Interviewer: The starting design is an 87-residue minibinder: MTRKELAEKLKKLFSQVPEGDDPYRMFNRFKERAISILASDKDSVSEEDKKLFEDFVEDFESIMKGKLSEEEKEILKKAIEEVENSK

Its target is a Paracoccus serine/threonine protein kinase, or possibly one domain of it: MTPNPFVLAAALLALAGPATAEVYLARCKMGECIHYEQSGRRVEAQGPAAVPGELVRVRLREAVSASPETRTANLQWGAPSEVRFFCSTVRPAYRLEDGGFQGLDLGQVFGATEMVSTMYLRACHPSVPGGAIEAALQSLGYRPTPDRTYPSFEALIR

The two are predicted to dock like this:
């Protein structure tokens, strides 16, 4: 009688990929710091060869604090929501509530665009370290692009 | 023009930014507060209010990215000056 060999394949493969949940500081300004907890990243569609990219959905919870140094355990998280980005160096965009898309000019980051650019970077390029957002986007190949509205995903990728 | 008239012109300008759950949530959260700073008595505007107003206008300008007409830029310039001259 031959005993069956046990193959103990405890392969704990620690890949540097998107975390199941990630907390980041999106912006501090006007006496308010916005934090996001991001999870549930999923590719929902592909762009064509002419407008390459991925339509990415993430789940977000928001927390507001008076200080960037407020510990994660002390943050009061809001209700979860879903946001969608078209992750494309050609036509980066954010999905609007009505199903249209707002084109993003990620080649120039300042003021209010710091927040949406940070959210885009974390959703579209989760393996890229945080830090100087504009420099990171430029090194990923983002250039000035039209900042216009498209009525649908089909219009965005045409 | 009066502070009230200028505040009404700012309301109209700021209405160009989309509302709802979109990338402009922080702008929309502070919009009414910024308008009220301009509309308030100039003797009740704090230094913190002046900084908040200036930061808010910078955010508006970054959202508009040069889409403002020369008239619209002049309205913003007048609004900043009016708030800066408050006590």
């Amino acid at each position: 009688m031959t005993p069956n060999p046990f193959v103990l394949a405890a392969a704990l493969l620690a890949l540097a990929g998107p975390a199941t949940a990630e907390v980041y500081l999106a912006r501090c300004k006007m006496g308010e710091c916005i934090h996001y907890e991001q999870s549930g990243r999923r590719v929902e569609a592909q762009g064509p060869a002419a407008v390459p990219g991925e339509l990415v959905r993430v789940r977000l919870r928001e927390a507001v604090s008076a200080s960037p140094e407020t510990r994660t355990a002390n943050l009061q998280w809001g209700a979860p929501s879903e946001v969608r980005f078209f992750c494309s160096t050609v036509r980066p965009a954010y999905r609007l509530e009505d199903g249209g898309f707002q084109g993003l000019d990620l080649g120039q980051v300042f003021g209010a665009t710091e927040m949406v650019s940070t959210m885009y970077l974390r959703a579209c390029h989760p393996s890229v370290p945080g830090g100087a957002i504009e420099a990171a986007l430029q090194s990923l190949g983002y250039r000035p692009t039209p900042d216009r509205t498209y009525p649908s995903f089909e219009a965005l990728i045409r | 023009m009066t502070r009230k008239e200028l505040a009404e012109k700012l309301k109209k300008l700021f209405s160009q930014v989309p509302e709802g759950d979109d990338p402009y949530r922080m702008f929309n959260r502070f919009k009414e507060r910024a308008i009220s700073i301009l509309a308030s008595d100039k003797d009740s505007v704090s230094e913190e209010d002046k900084k908040l107003f200036e930061d808010f206008v910078e955010d508006f300008e970054s959202i508009m990215k040069g889409k403002l007409s020369e008239e619209e830029k002049e309205i913003l310039k007048k609004a900043i000056e009016e708030v800066e001259n408050s006590k």

How does the binder sit?

Designer: Mainly on its second and third helices. In helix 2, Pro23 rests against target Tyr94 and Val116, while Arg25 and Arg29 face an acidic patch formed by target Glu32 and Glu62. In helix 3, Glu58 and Asp59 face a basic patch, target Arg27 and Lys29, and Ser62 meets the target backbone around Phe110 and Ala112. Binder Met26, Phe30, Leu52 and Phe56 gather around target Met30. All these structures are modelled, and every binding outcome is a prediction drawn from them, not a measurement.

Interviewer: Call the best design so far the template. What does p.Pro23Asn do to it, in helix 2?

Designer: The modelled interaction gets much weaker. Proline lies against target Tyr94 and Val116, whereas the asparagine design has no reliable placement. This template may depend on the ring's nonpolar contact or its rigidity.

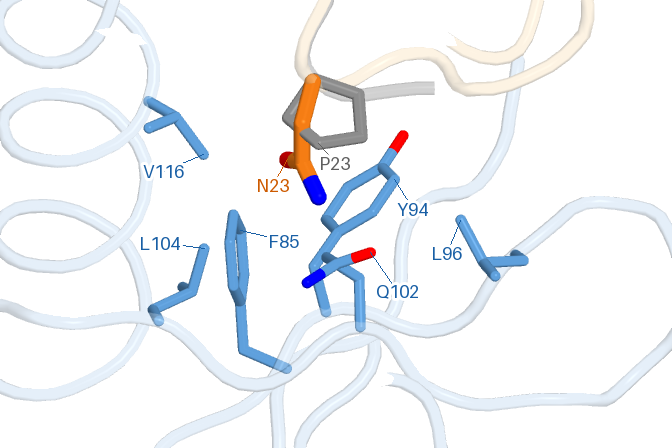
Close-up of p.Pro23Asn laid onto the earlier design's pose, with the old side chain gray, the new one orange and target residues, including Tyr94 and Val116, blue. Here and below, any dashes link polar atoms that lie close in one sampled model; the text follows the consensus of the predictions, so the two can differ.

Interviewer: And p.Asp59Ile, in helix 3?

Designer: That is computed to be strongly unfavorable. Aspartate forms salt bridges with target Arg27 and Lys29 and hydrogen bonds to the backbone of Ala112. An isoleucine side chain can do neither, which may be why no convincing complex emerges.

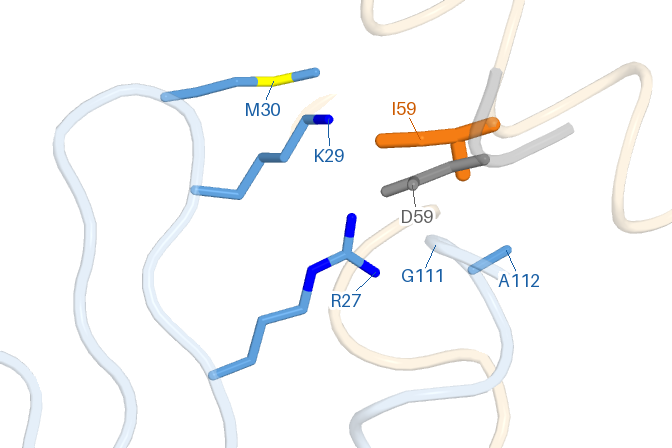
The p.Asp59Ile change beside target Arg27, Lys29 and Ala112.

Interviewer: What about p.Arg29Ile, in helix 2?

Designer: It is expected to hurt badly. Arginine pairs with target Glu32 and Glu62, and with the short, uncharged isoleucine the binder's position becomes uncertain. Losing the charge pairing is a likely cause.

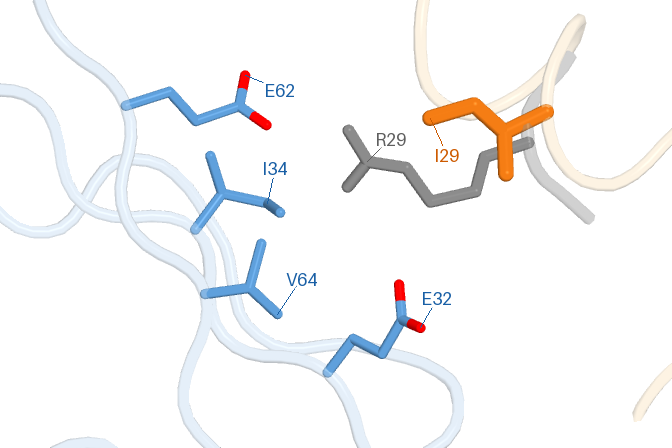
Target Glu32, Ile34 and Glu62 around p.Arg29Ile.

Interviewer: Suppose p.Arg29Met comes together with a loop change, p.Lys67Leu.

Designer: The pair is computed to be very unfavorable, with no dependable bound arrangement. Methionine is long and flexible but offers the target glutamates no charge. Binder Lys67 only grazes target Asp147, so I suspect position 29, though this design cannot separate the changes.

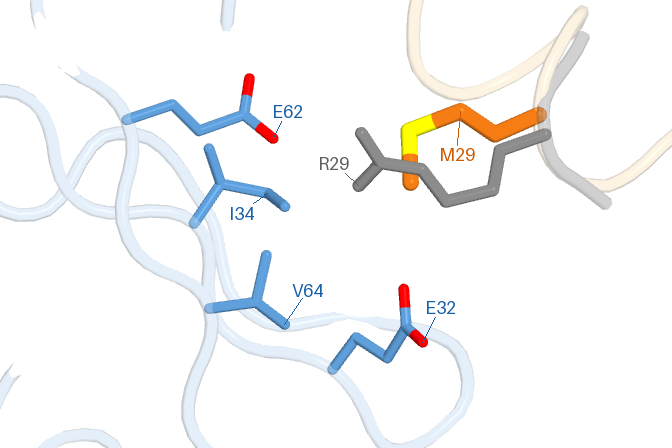
The p.Arg29Met change with target Glu32, Glu62 and Val64.

Interviewer: How does p.Pro23Gln fare?

Designer: On this template it is expected to hurt a great deal. Proline's fit against target Tyr94 and Val116 gives way to an uncertain placement. A flexible amide may be too loose a substitute in these surroundings, but there are no new contacts to check that against.

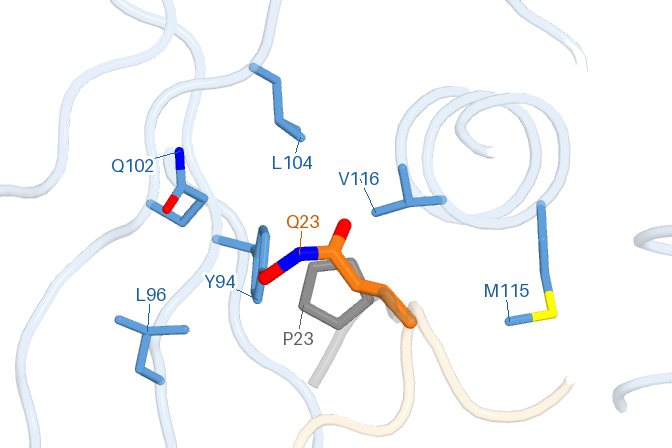
A view of p.Pro23Gln near target Tyr94, Met115 and Val116.

Interviewer: What happens with p.Arg29Tyr?

Designer: The modelled interaction becomes far weaker, and the binder finds no clear seat. Tyrosine can donate a hydrogen bond, but a neutral ring presumably cannot replace arginine's attraction to target Glu32 and Glu62.

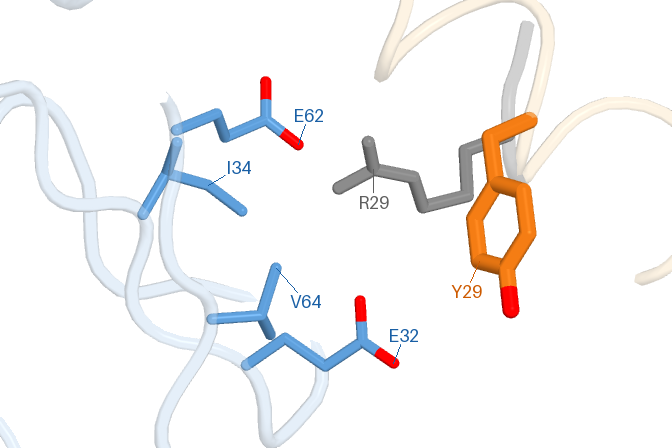
The p.Arg29Tyr change near target Glu32, Ile34 and Glu62.

Interviewer: And p.Glu58Arg, in helix 3?

Designer: It is computed to be highly unfavorable. Glutamate makes a salt bridge with target Lys29, and arginine would bring a positive charge toward that lysine. Repulsion is plausible, although the complex is too uncertain to show it.

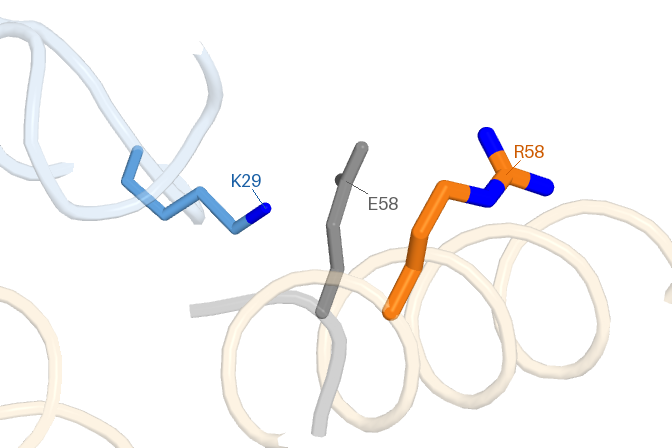
Target Lys29 beside p.Glu58Arg.

Interviewer: What of p.Arg29Phe with p.Asp55Asn, one in each of those helices?

Designer: Together they are expected to hurt severely, and no trustworthy pose results. Phenylalanine cannot keep the salt bridges to target Glu32 and Glu62. Binder Asp55 lies against target Lys29 and Met30, so neutralizing it could also cost something. Either change, or both, may be responsible.

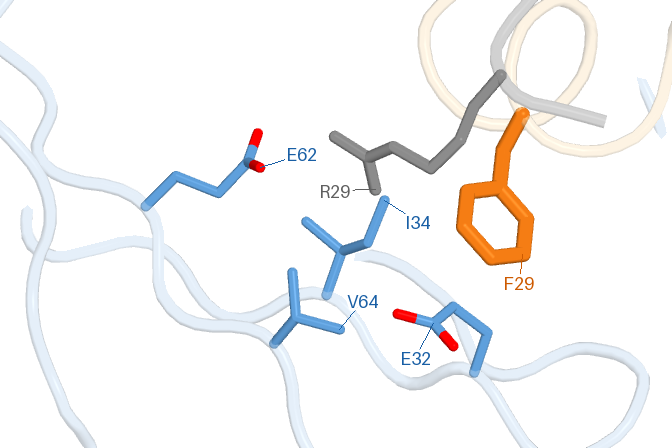
The p.Arg29Phe change among target Glu32, Ile34 and Glu62.

Interviewer: How about p.Asp59Trp?

Designer: The modelled interaction weakens sharply, leaving the binding geometry unresolved. A bulky neutral ring replaces the carboxylate that engages target Arg27, Lys29 and the Ala112 backbone. Crowding might add to the loss of charge.

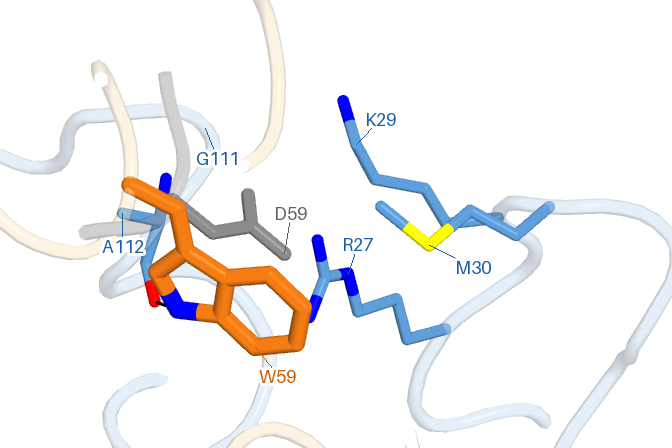
Target Arg27, Lys29 and Ala112 around p.Asp59Trp.

Interviewer: What does p.Ser62Thr do, further along helix 3?

Designer: It is computed to be very unfavorable. Serine nestles against target Phe110 and Gly111 and hydrogen bonds to the backbone of Phe110 and Ala112. Threonine keeps a hydroxyl, yet the design cannot be placed reliably. Perhaps its extra methyl has no room so near the target's main chain.

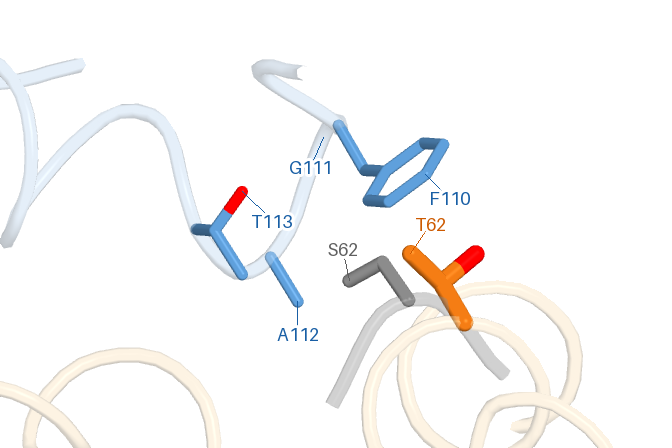
The p.Ser62Thr change beside target Phe110, Gly111 and Ala112.

Interviewer: And p.Asp59Leu?

Designer: This change is expected to hurt greatly, and it yields no credible pose. Leucine resembles aspartate in shape but cannot pair with target Arg27 or Lys29. Taken with isoleucine and tryptophan, it suggests that the carboxylate matters more than size does.

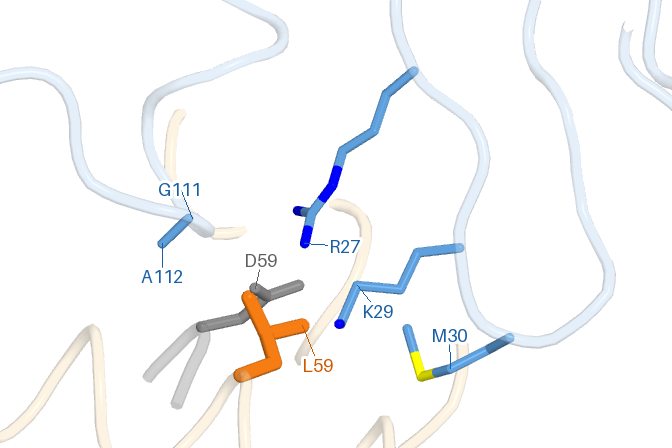
A view of p.Asp59Leu with target Arg27, Lys29 and Met30.

Interviewer: What about p.Asp22Leu, in the loop before helix 2?

Designer: The modelled interaction gets stronger, and this design becomes the template. Aspartate only brushes target Tyr94, while leucine settles against target Tyr36, Val83 and Met119. Covering that hydrophobic surface seems to outweigh the loss of the salt bridges from binder Arg29 to target Glu62 and from binder Asp59 to target Lys29.

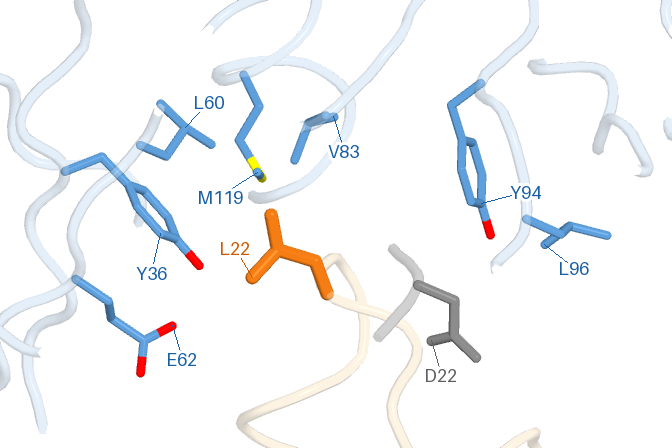
The p.Asp22Leu change among target Tyr36, Val83, Tyr94 and Met119.

Interviewer: With Leu22 in place, what does p.Pro23Gln do?

Designer: Now it is computed to be strongly favorable, and it joins the template. Glutamine keeps proline's contacts with target Tyr94 and Val116, and its backbone hydrogen bonds to Tyr94. Binder Asp21 also gains a hydrogen bond to that tyrosine, Leu22 trades target Val83 for Val116, and binder Arg25 reaches target Met115. In helix 3, Asp59 loses its bond to the target's Ala112 backbone, and Ser62 leaves target Gly111.

The same change is very unfavorable in the starting model, so its effect depends on position 22. My inference is that once leucine anchors the loop, removing proline lets the segment adjust usefully.

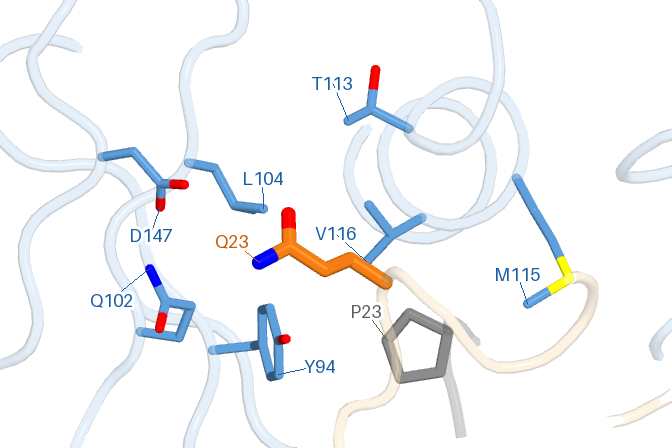
Target Tyr94, Met115 and Val116 around p.Pro23Gln.

Interviewer: How do p.Leu22Lys and p.Glu58Arg fare together?

Designer: They make the modelled interaction much weaker. Leucine's nonpolar contact with target Tyr94, Val116 and Met119 is exchanged for a lysine hydrogen bond to target Ser81. Arginine at 58 gives up the salt bridge with target Lys29 and finds no lasting partner. The backbone bond from binder Gln23 to Tyr94 also goes. Both changes plausibly contribute, in unknown shares.

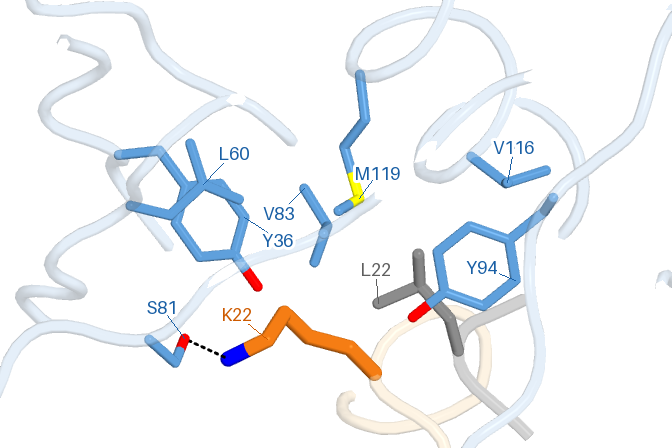
The p.Leu22Lys change with target Ser81, Tyr94, Val116 and Met119.

Interviewer: And p.Phe30Glu, in helix 2?

Designer: It is computed to be about neutral, so the template keeps phenylalanine. Either side chain lies against target Met30 and Glu32. Glutamate puts a like charge near Glu32, and binder Gln23 loses its backbone bond to target Tyr94. The contacts don't explain why this costs so little.

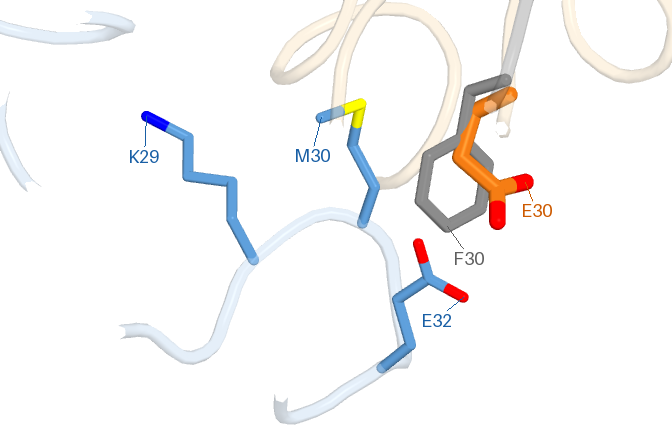
Target Lys29, Met30 and Glu32 beside p.Phe30Glu.

Interviewer: What does p.Met26Lys do, one helical turn earlier?

Designer: It is expected to hurt, and Met26 stays. In this template methionine touches target Arg27, Lys29 and Ile34. Lysine exchanges Ile34 for target Met30, forms a salt bridge with Glu32 and hydrogen bonds to the backbone of Lys29 and Glu32. Binder Asp59 regains its bond to target Ala112, but binder Gln23 loses its bond to Tyr94, and binder Arg25 leaves Met115. The new polar contacts may not repay the cost of stripping water from a charge and giving up nonpolar contact.

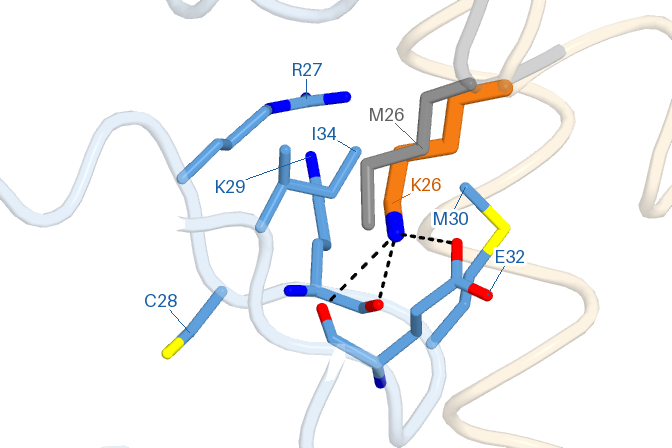
The p.Met26Lys change among target Arg27, Lys29, Glu32 and Ile34.

Interviewer: What about p.Asp59Arg?

Designer: That is computed to be heavily unfavorable. The template's aspartate pairs with target Arg27 and rests against Ala112, while the arginine design has no well-defined position. As with the other replacements here, the carboxylate is gone, and the basic patch probably repels the new charge too.

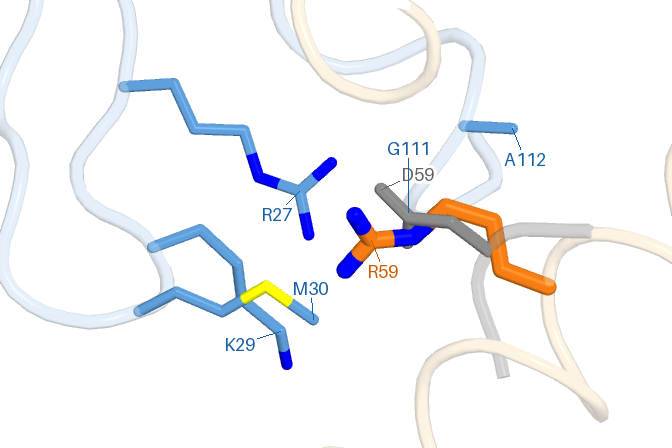
A view of p.Asp59Arg near target Arg27, Lys29 and Ala112.

Interviewer: And p.Asp21Ser in the loop, together with p.Phe30His?

Designer: The pair is expected to help, and both are carried forward. Histidine keeps phenylalanine's contact with target Met30 and Glu32 and adds a hydrogen bond to Glu32. Serine gives up aspartate's hydrogen bond to target Tyr94 and only skims Tyr94 and Leu96. The backbone bond to Tyr94 passes from binder Gln23 to Leu22, which also regains target Val83. Gln23 shifts from Tyr94 to target Ala112, and binder Arg25 loses target Met115. The gain could come from the histidine, the reseated loop or both.

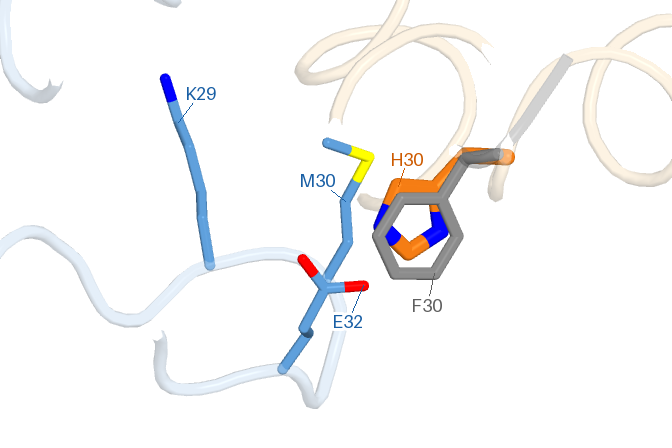
The p.Phe30His change beside target Lys29, Met30 and Glu32.

Interviewer: Which design ranks highest overall?

Designer: The one carrying p.Asp21Ser, p.Asp22Leu, p.Pro23Gln and p.Phe30His. Its modelled interaction is far stronger than the starting design's, and its interface is predicted with confidence. Its sequence is: MTRKELAEKLKKLFSQVPEGSLQYRMFNRHKERAISILASDKDSVSEEDKKLFEDFVEDFESIMKGKLSEEEKEILKKAIEEVENSK

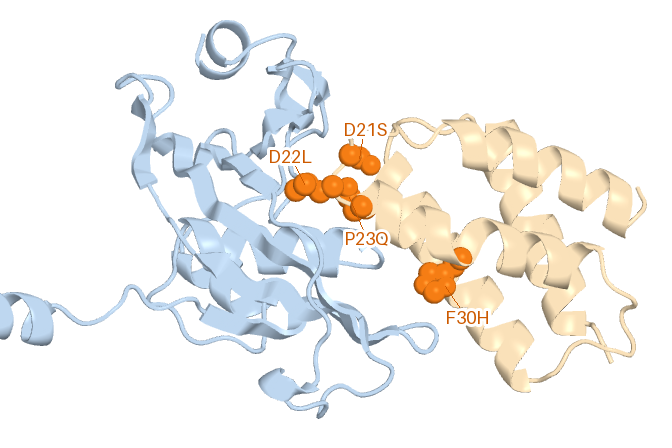
The whole final complex, with the target pale blue, the binder pale orange and the side chains that differ from the start as orange spheres.

Interviewer: So what does this target want from a binder?

Designer: The predictions favor a hydrophobic anchor combined with matched charges. Binder Leu22 supplies the anchor, against target Val83, Phe85, Tyr94, Val116 and Met119. Glutamine at 23 is favored with that leucine beside it, but not with aspartate there. For the charges, they favor arginine at 29 facing target Glu32 and Glu62, glutamate at 58 facing target Lys29, and aspartate at 59 facing target Arg27 and Lys29.

They also prefer serine to threonine at 62, close to the target backbone, and methionine to lysine at 26. Position 30 is more tolerant, and histidine there is supported only as a pair with Ser21. Binder Leu52 and Phe56 cover target Met30, though no design tests them.

What the predictions disfavor is removing or reversing the matched charges, adding bulk at 62, or putting charge at 22 or 26, even when it brings new hydrogen bonds.